# Mutating a minibinder against a bacterial DUF4332 domain-containing protein

A methionine on a helix near the N terminus stood out in the binding site of this bacterial DUF4332 domain-containing protein, offering a hydrophobic surface among charged and polar neighbours.

Target sequence: MGKPITMIESIGPAMKDKLSAAGVTTVESLLEKGASKAGRKAIADASGLDESKILVWVNMADLFRINGVASQFAELLKAAGVDTVKELRNRNAENLHAALVKTQEEKGLTRVVPAASKVADFVEQAKTLEPIVTY

Starting minibinder, 92 residues: EELFEDEEFSREERREFRRLIRENRREVRRAARELRREVRRLRREGLSEDEFERERYNVIAYYAGELDREIGRAFEALYYYDERYFDRVLRQ

In silico complex, binder last:
Amino acid sequence: MGKPITMIESIGPAMKDKLSAAGVTTVESLLEKGASKAGRKAIADASGLDESKILVWVNMADLFRINGVASQFAELLKAAGVDTVKELRNRNAENLHAALVKTQEEKGLTRVVPAASKVADFVEQAKTLEPIVTY
Amino acid sequence: EELFEDEEFSREERREFRRLIRENRREVRRAARELRREVRRLRREGLSEDEFERERYNVIAYYAGELDREIGRAFEALYYYDERYFDRVLRQ
Repeated sequence: MGKPITMIESIGPAMKDKLSAAGVTTVESLLEKGASKAGRKAIADASGLDESKILVWVNMADLFRINGVASQFAELLKAAGVDTVKELRNRNAENLHAALVKTQEEKGLTRVVPAASKVADFVEQAKTLEPIVTY
Repeated sequence: EELFEDEEFSREERREFRRLIRENRREVRRAARELRREVRRLRREGLSEDEFERERYNVIAYYAGELDREIGRAFEALYYYDERYFDRVLRQ
């Protein structure tokens, strides 16, 4: 049993039902089936959802592979301009931490802001993950 | 890779997760206590079932991230999928 697709904050009951019609019921199945452009198009065709929106969610699912990251930190990263694991791995950890603090002060997206050392760990994890999502 | 193909972990993976939990009991117990404290707070927020599960996973992921990576992965895997089993492993 994987993690329910509603772990991604922007996926509510209506979107859940549409994704289920495309065989996407878990974060894991979204990442597996949506990793390729062809896969995302297939999900879009079956669900009636926009392919670009599906890609946003696939990138969120990809970020969940990082130990310590779930919906809150993934949304904070996205708001700070880091939408993908690929972008995360290329960030300077100190600069990213400062951006996350500023973003949280402006938007209040999370219960806590990850500490500088945790952000550095996220960046390092992103560097070791095997790339999955293609375009 | 196995996380994308299988809802359950392999026998070997479960054995390794148990070993990591048992070898790091003090740190793991502390993380679990803090996690449960936060989940208790979440239960009082009047969240829908889906919202609660999402926020509970945010808390689980946070405390898994406070542990060394291998321990955190084992913590998340056992705690999220079977909390009773997780407790049994800690007692053994």

The binder's second helix supplied much of the starting interface. Its Arg54 and Tyr57 lay against that methionine, target Met7, while its Asn58 hydrogen-bonded to target Ser71 and Gln72. From the first and third helices, binder Glu45 and Arg69 formed salt bridges with target Arg111 and Asp121, respectively.

Each variant was made from, and compared with, the best design so far, called the template. All structures, and all gains, losses and neutral effects, were computed rather than measured.

## Tyr62Arg

Tyr62Arg, in the binder's second helix, gave a large predicted loss. The tyrosine had rested against target Phe73 and Val112, whereas the arginine variant could not be placed reliably on the target. A charged group was probably a poor substitute for a ring on this hydrophobic patch.

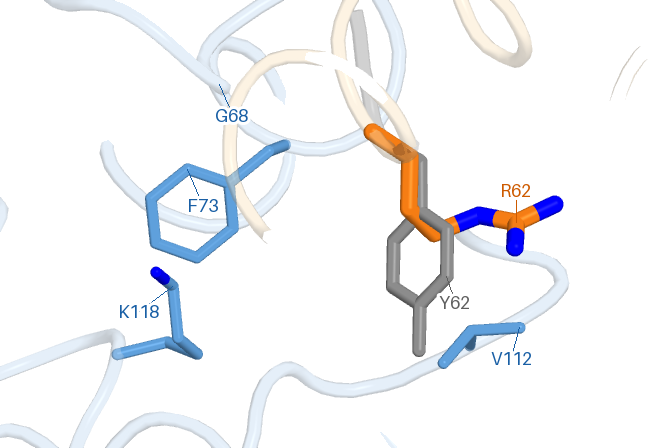
Tyr62Arg, with the old side chain in gray, the new one in orange, and target Gly68, Phe73, Val112 and Lys118 in blue. Throughout, dashed lines are the polar contacts of just the one model drawn; some don't hold up in repeat predictions, and the text doesn't count them.

## Glu53Arg

The charge reversal Glu53Arg was predicted to be severely damaging. The glutamate, also in the second helix, had only grazed target Met7, yet its replacement left no dependable model of the complex. So light a contact did not explain the size of the effect.

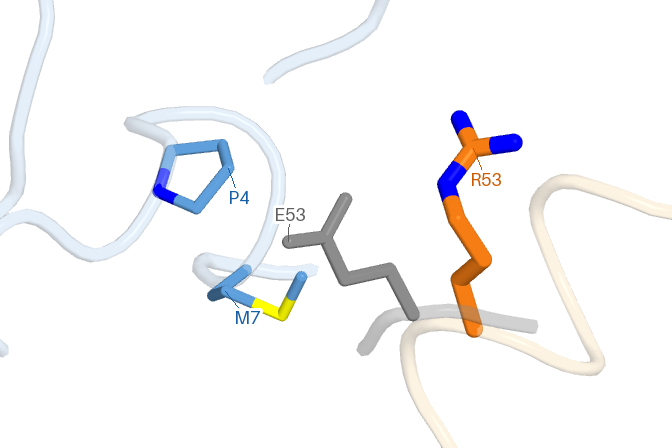
Glu53Arg beside target Pro4 and Met7.

## Gly65Thr

A large predicted loss followed Gly65Thr. This glycine, late in the second helix, had made glancing contact with target Asn67, Gly68 and Lys118. With threonine the binding arrangement became uncertain, which suggested too little room for a branched side chain.

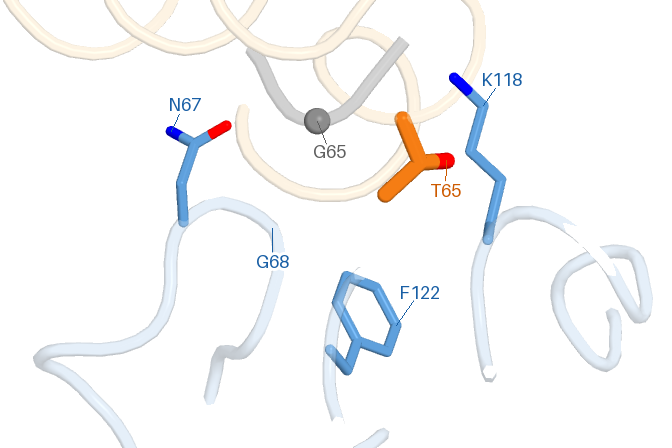
Gly65Thr with target Asn67, Gly68, Lys118 and Phe122.

## Arg54Ile

Arg54Ile was predicted to be damaging. From the second helix, arginine had stretched across target Met7, Glu9 and Ser71, while isoleucine lay against Thr6 and Met7. Binder Asp50 also lost its contact with target Thr6, as did binder Tyr80 with target Met7. The shorter side chain, branched close to the backbone, may have fitted this surface less well.

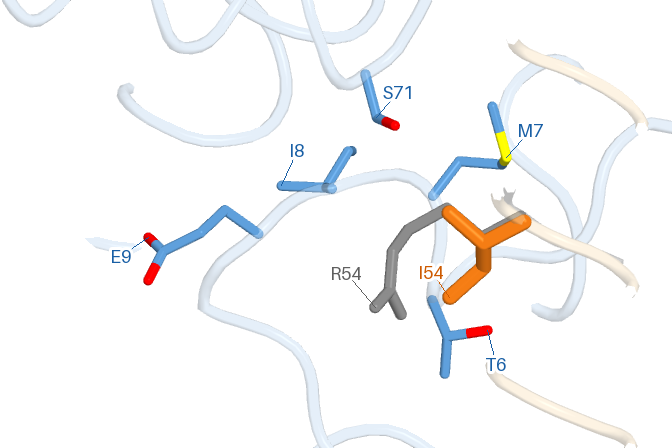
Arg54Ile with target Thr6, Met7, Ile8, Glu9 and Ser71.

## Leu42Gln

In the first helix, Leu42Gln was predicted to be tolerated, and the template stayed as it was. Leucine had only brushed target Arg111, and glutamine held no lasting contact, although binder Glu5 now met target Met1. The leucine seemed to contribute little at this edge of the interface.

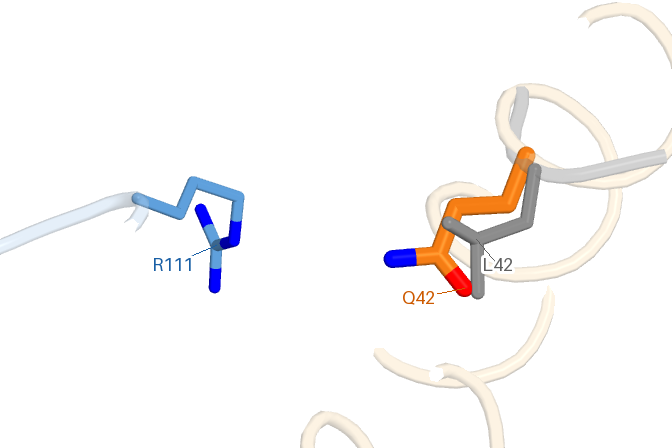
Leu42Gln near target Arg111.

## Gly65Gln

Gly65Gln produced a large predicted loss. Where glycine had sat lightly against target Asn67, Gly68 and Lys118, glutamine yielded no convincing complex. As with threonine, the added bulk probably kept the second helix from approaching the target closely.

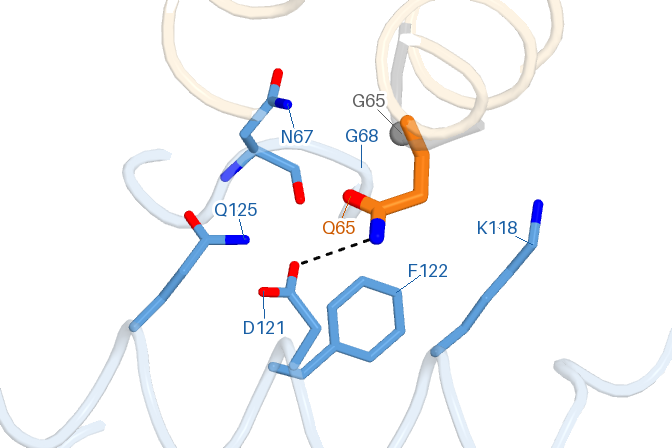
Gly65Gln with target Asn67, Gly68, Lys118, Asp121, Phe122 and Gln125.

## Arg73Gly

The third-helix mutation Arg73Gly was predicted to be highly damaging. Arginine had scarcely reached target Asn67, so lost contact hardly accounted for the variant's uncertain placement. Glycine tends to destabilize helices, and the cost may have arisen within the binder's own fold.

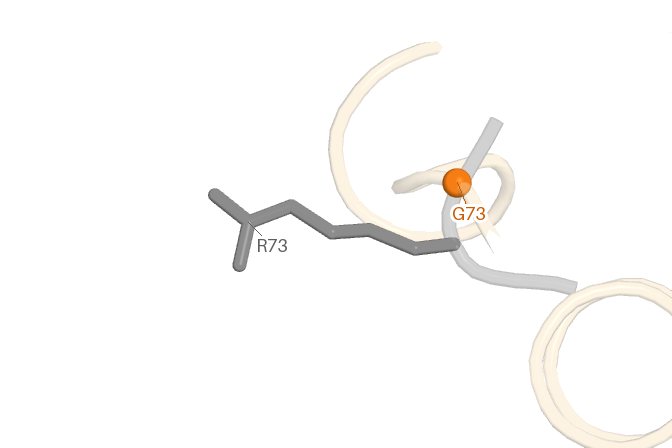
Arg73Gly, with the variant laid onto the earlier design's pose and no target residue near enough to draw.

## Tyr81His

Tyr81His brought a predicted gain and was carried forward in the new template. In the third helix, tyrosine had hydrogen-bonded to the backbone of target Met1, and histidine packed against that residue instead. Binder Leu42 settled against target Arg111, while binder Asp50 left target Thr6. The smaller polar ring may have suited the target's N terminus better.

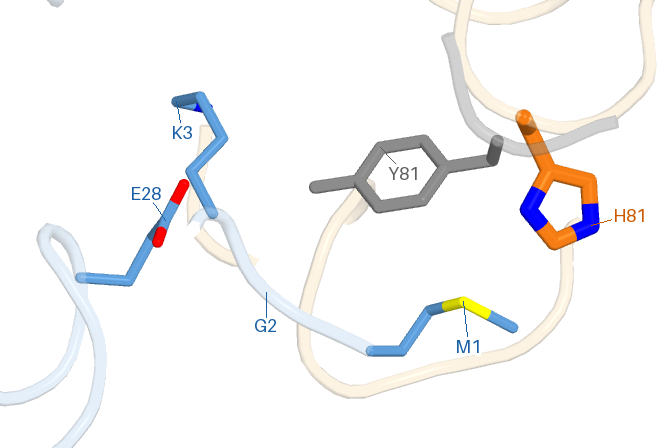
Tyr81His with target Met1, Gly2, Lys3 and Glu28.

## Tyr57Thr

Tyr57Thr led to a predicted loss. The second-helix tyrosine had covered target Lys3, Met7 and Ala70, of which threonine retained only Met7. Binder Glu76 gained a salt bridge to target Lys3, and binder Leu42 parted from target Arg111. The new charge pair apparently could not replace the ring's broad packing.

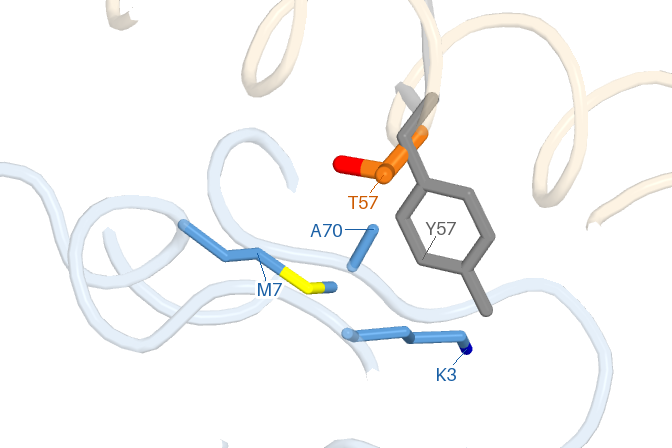
Tyr57Thr beside target Lys3, Met7 and Ala70.

## Arg54Leu

Arg54Leu was predicted to be neutral and was not retained. In this template, arginine hydrogen-bonded to the backbone of target Thr6 and lay along Met7, Glu9 and Ser71; leucine kept only the Glu9 contact. Binder Asn58 lost a hydrogen bond to target Ser71, and binder His81 its packing against target Met1. New contacts of binder Tyr57 with target Phe64 and binder Ala61 with target Ala70 may have compensated, an adjustment not seen with isoleucine on the earlier template.

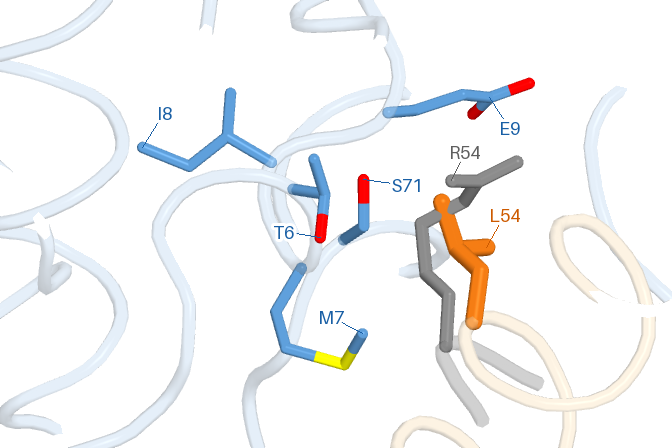
Arg54Leu with target Thr6, Met7, Ile8, Glu9 and Ser71.

## Gly72Lys

For Gly72Lys, in the third helix, the predicted loss was large. Glycine had just reached target Asn67, and with lysine no trustworthy bound arrangement emerged. A long, charged side chain may have crowded either that target loop or the binder's own helices.

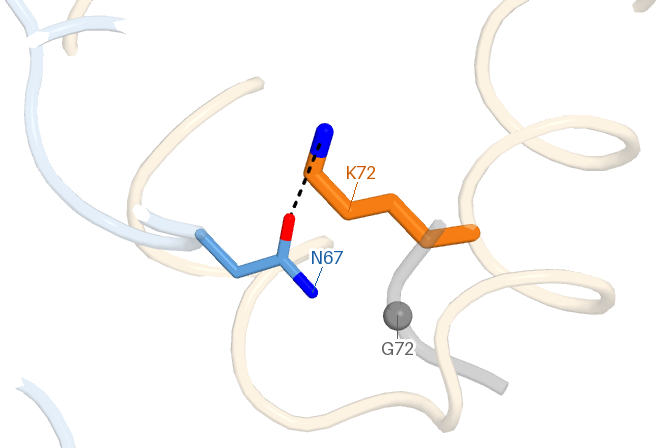
Gly72Lys near target Asn67.

## Glu5Leu

Glu5Leu was predicted to be tolerated but did not displace the template. Neither residue at this loop position near the binder's N terminus held a steady target contact, which probably explained the indifference to charge. The contact of binder Leu42 with target Arg111 disappeared without evident cost.

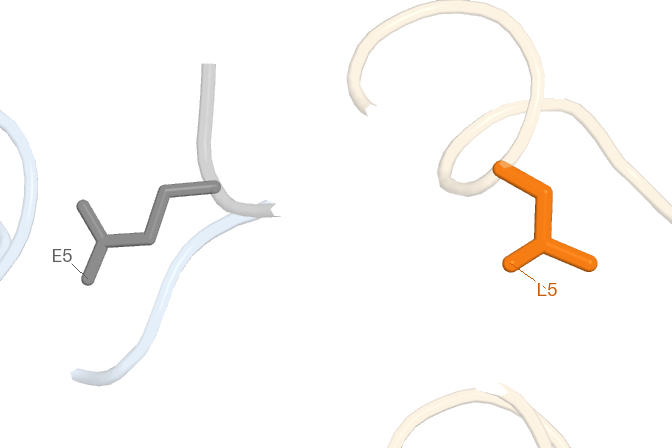
Glu5Leu, with the old binder laid onto the new pose and no target residue near enough to draw.

## Gly65Ser

Gly65Ser made little predicted difference, so glycine was kept. In the template its backbone hydrogen-bonded to target Lys118, and serine also bonded to that lysine. Binder Asp50, Ala61 and Tyr62 gained contacts with target Thr6, Gly68 and Lys118, respectively, while binder Leu42 left target Arg111. Serine was probably small enough for a space that, in the earlier template, had not accommodated threonine or glutamine.

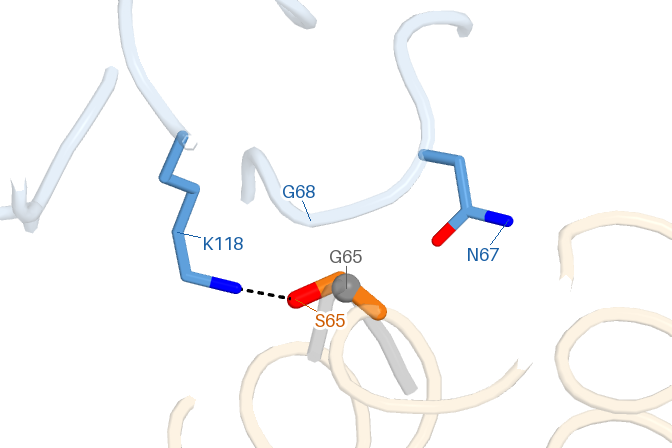
Gly65Ser with target Asn67, Gly68 and Lys118.

## Arg54Ala

Arg54Ala was predicted to be severely damaging. Arginine had bonded to the backbone of target Thr6 and spanned Met7, Glu9 and Ser71, but the alanine variant had no well-defined position on the target. Since leucine had been tolerated, lost bulk seemed a likelier cause than lost charge, while isoleucine suggested that shape also mattered.

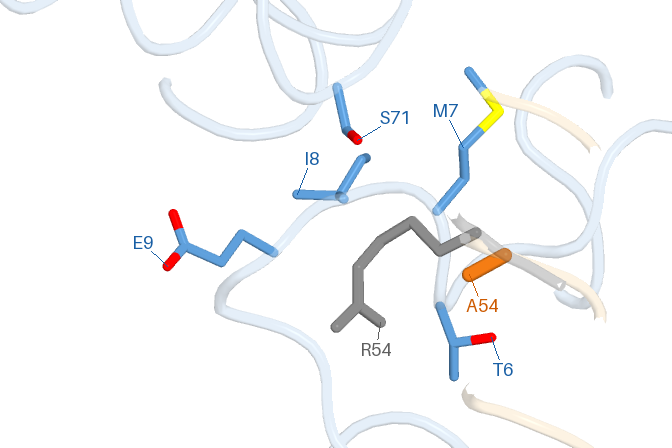
Arg54Ala with target Thr6, Met7, Ile8, Glu9 and Ser71.

## Asp68Gly

Asp68Gly was predicted to be advantageous and joined Tyr81His in the template. The aspartate, in the loop between the second and third helices, had made no stable target contact. Glycine formed a backbone hydrogen bond to target Asn67; binder Asp50 also returned to target Thr6, and binder Leu42 left target Arg111. Glycine permits backbone angles that other residues disfavor, which may have let the loop turn toward the asparagine.

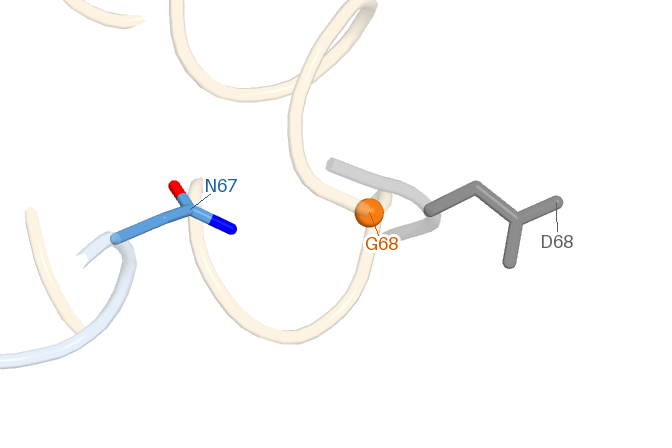
Binder Asp68Gly beside target Asn67.

## Tyr57Ala

Tyr57Ala caused a large predicted loss. Alanine still touched target Met7 but no longer reached Lys3 or Ala70. Elsewhere, binder Glu55 gained a hydrogen bond to target Gln72, binder Ala61 met target Gly68, and binder Glu66 formed a salt bridge with target Lys118. As with threonine, scattered new contacts seemed unable to make up for the missing ring.

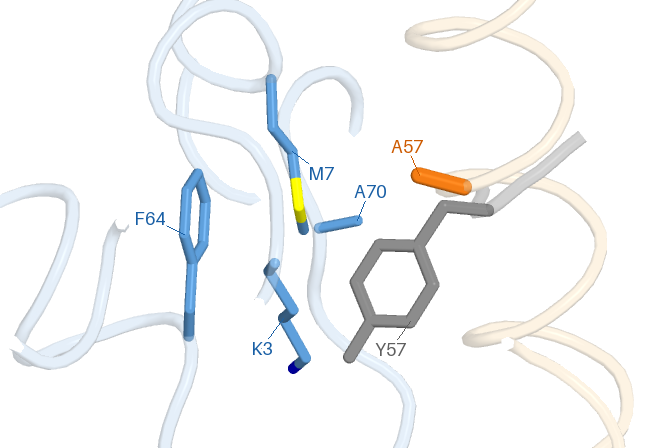
Tyr57Ala with target Lys3, Met7, Phe64 and Ala70.

## Tyr62Phe

Tyr62Phe was predicted to be tolerated, leaving the template unchanged. Phenylalanine lay against target Phe73 and Val112 just as tyrosine had. Together with the arginine variant, this suggested that the patch needed the hydrophobic ring and could do without the hydroxyl.

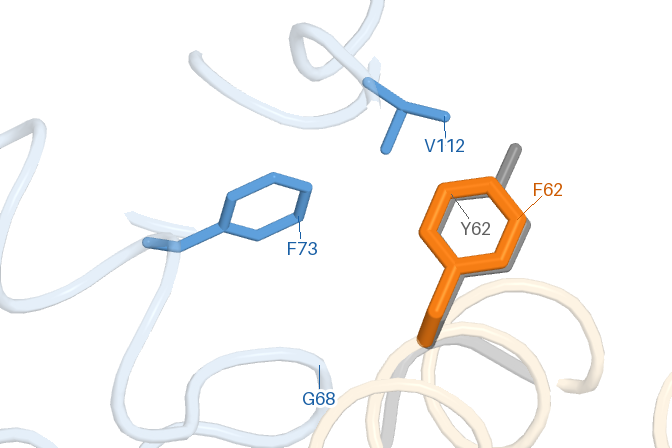
Tyr62Phe with target Gly68, Phe73 and Val112.

## Arg41Glu

The predicted effect of Arg41Glu was neutral, and the mutation was not kept. Neither side chain at this first-helix position engaged the target steadily, so the reversed charge was probably too remote to matter.

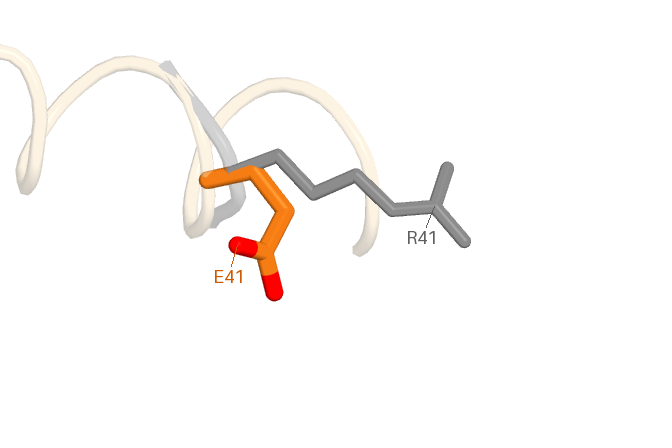
Arg41Glu, with no target residue near enough to draw.

## The resulting design

The best design carried Tyr81His and Asp68Gly, which together gave a large predicted gain over the start and a confidently modelled interface. In that model, binder His81 and Glu8 both hydrogen-bonded to the backbone of target Met1, although Glu8 also sat near the like charge of target Glu28.

Final sequence: EELFEDEEFSREERREFRRLIRENRREVRRAARELRREVRRLRREGLSEDEFERERYNVIAYYAGELGREIGRAFEALYYHDERYFDRVLRQ

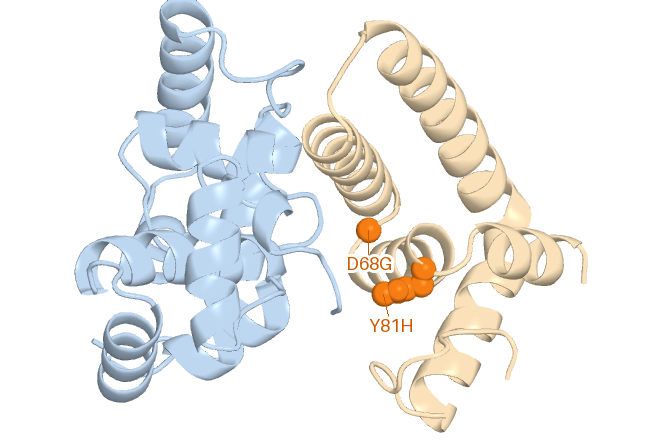
The whole final complex, with the target in pale blue, the binder in pale orange, and the Tyr81His and Asp68Gly positions as orange spheres.

## What this target wanted from a binder

The predictions favored a central helix with aromatic rings at binder position 57, over target Lys3, Met7 and Ala70, and at position 62, where tyrosine or phenylalanine covered target Phe73 and Val112. Binder position 54 called for a sizeable side chain without branching next to the backbone, such as arginine or leucine.

Polar contacts surrounded this packing. Binder Asn58 bonded to target Ser71 and Gln72, binder Glu45 and Glu55 paired with target Arg111, and binder Arg69 with target Asp121, although none of these was tested by mutation. The predicted gains came at the margins, from histidine at binder position 81 beside target Met1 and glycine at binder position 68 beside target Asn67.

The predictions favored glycine or serine at binder position 65, and keeping binder Glu53, Gly72 and Arg73, each tested with only one replacement. They disfavored small side chains at binder positions 54 and 57, arginine on the hydrophobic patch, and bulky replacements for the helical glycines. A light contact with the target was no assurance that a position could be changed freely.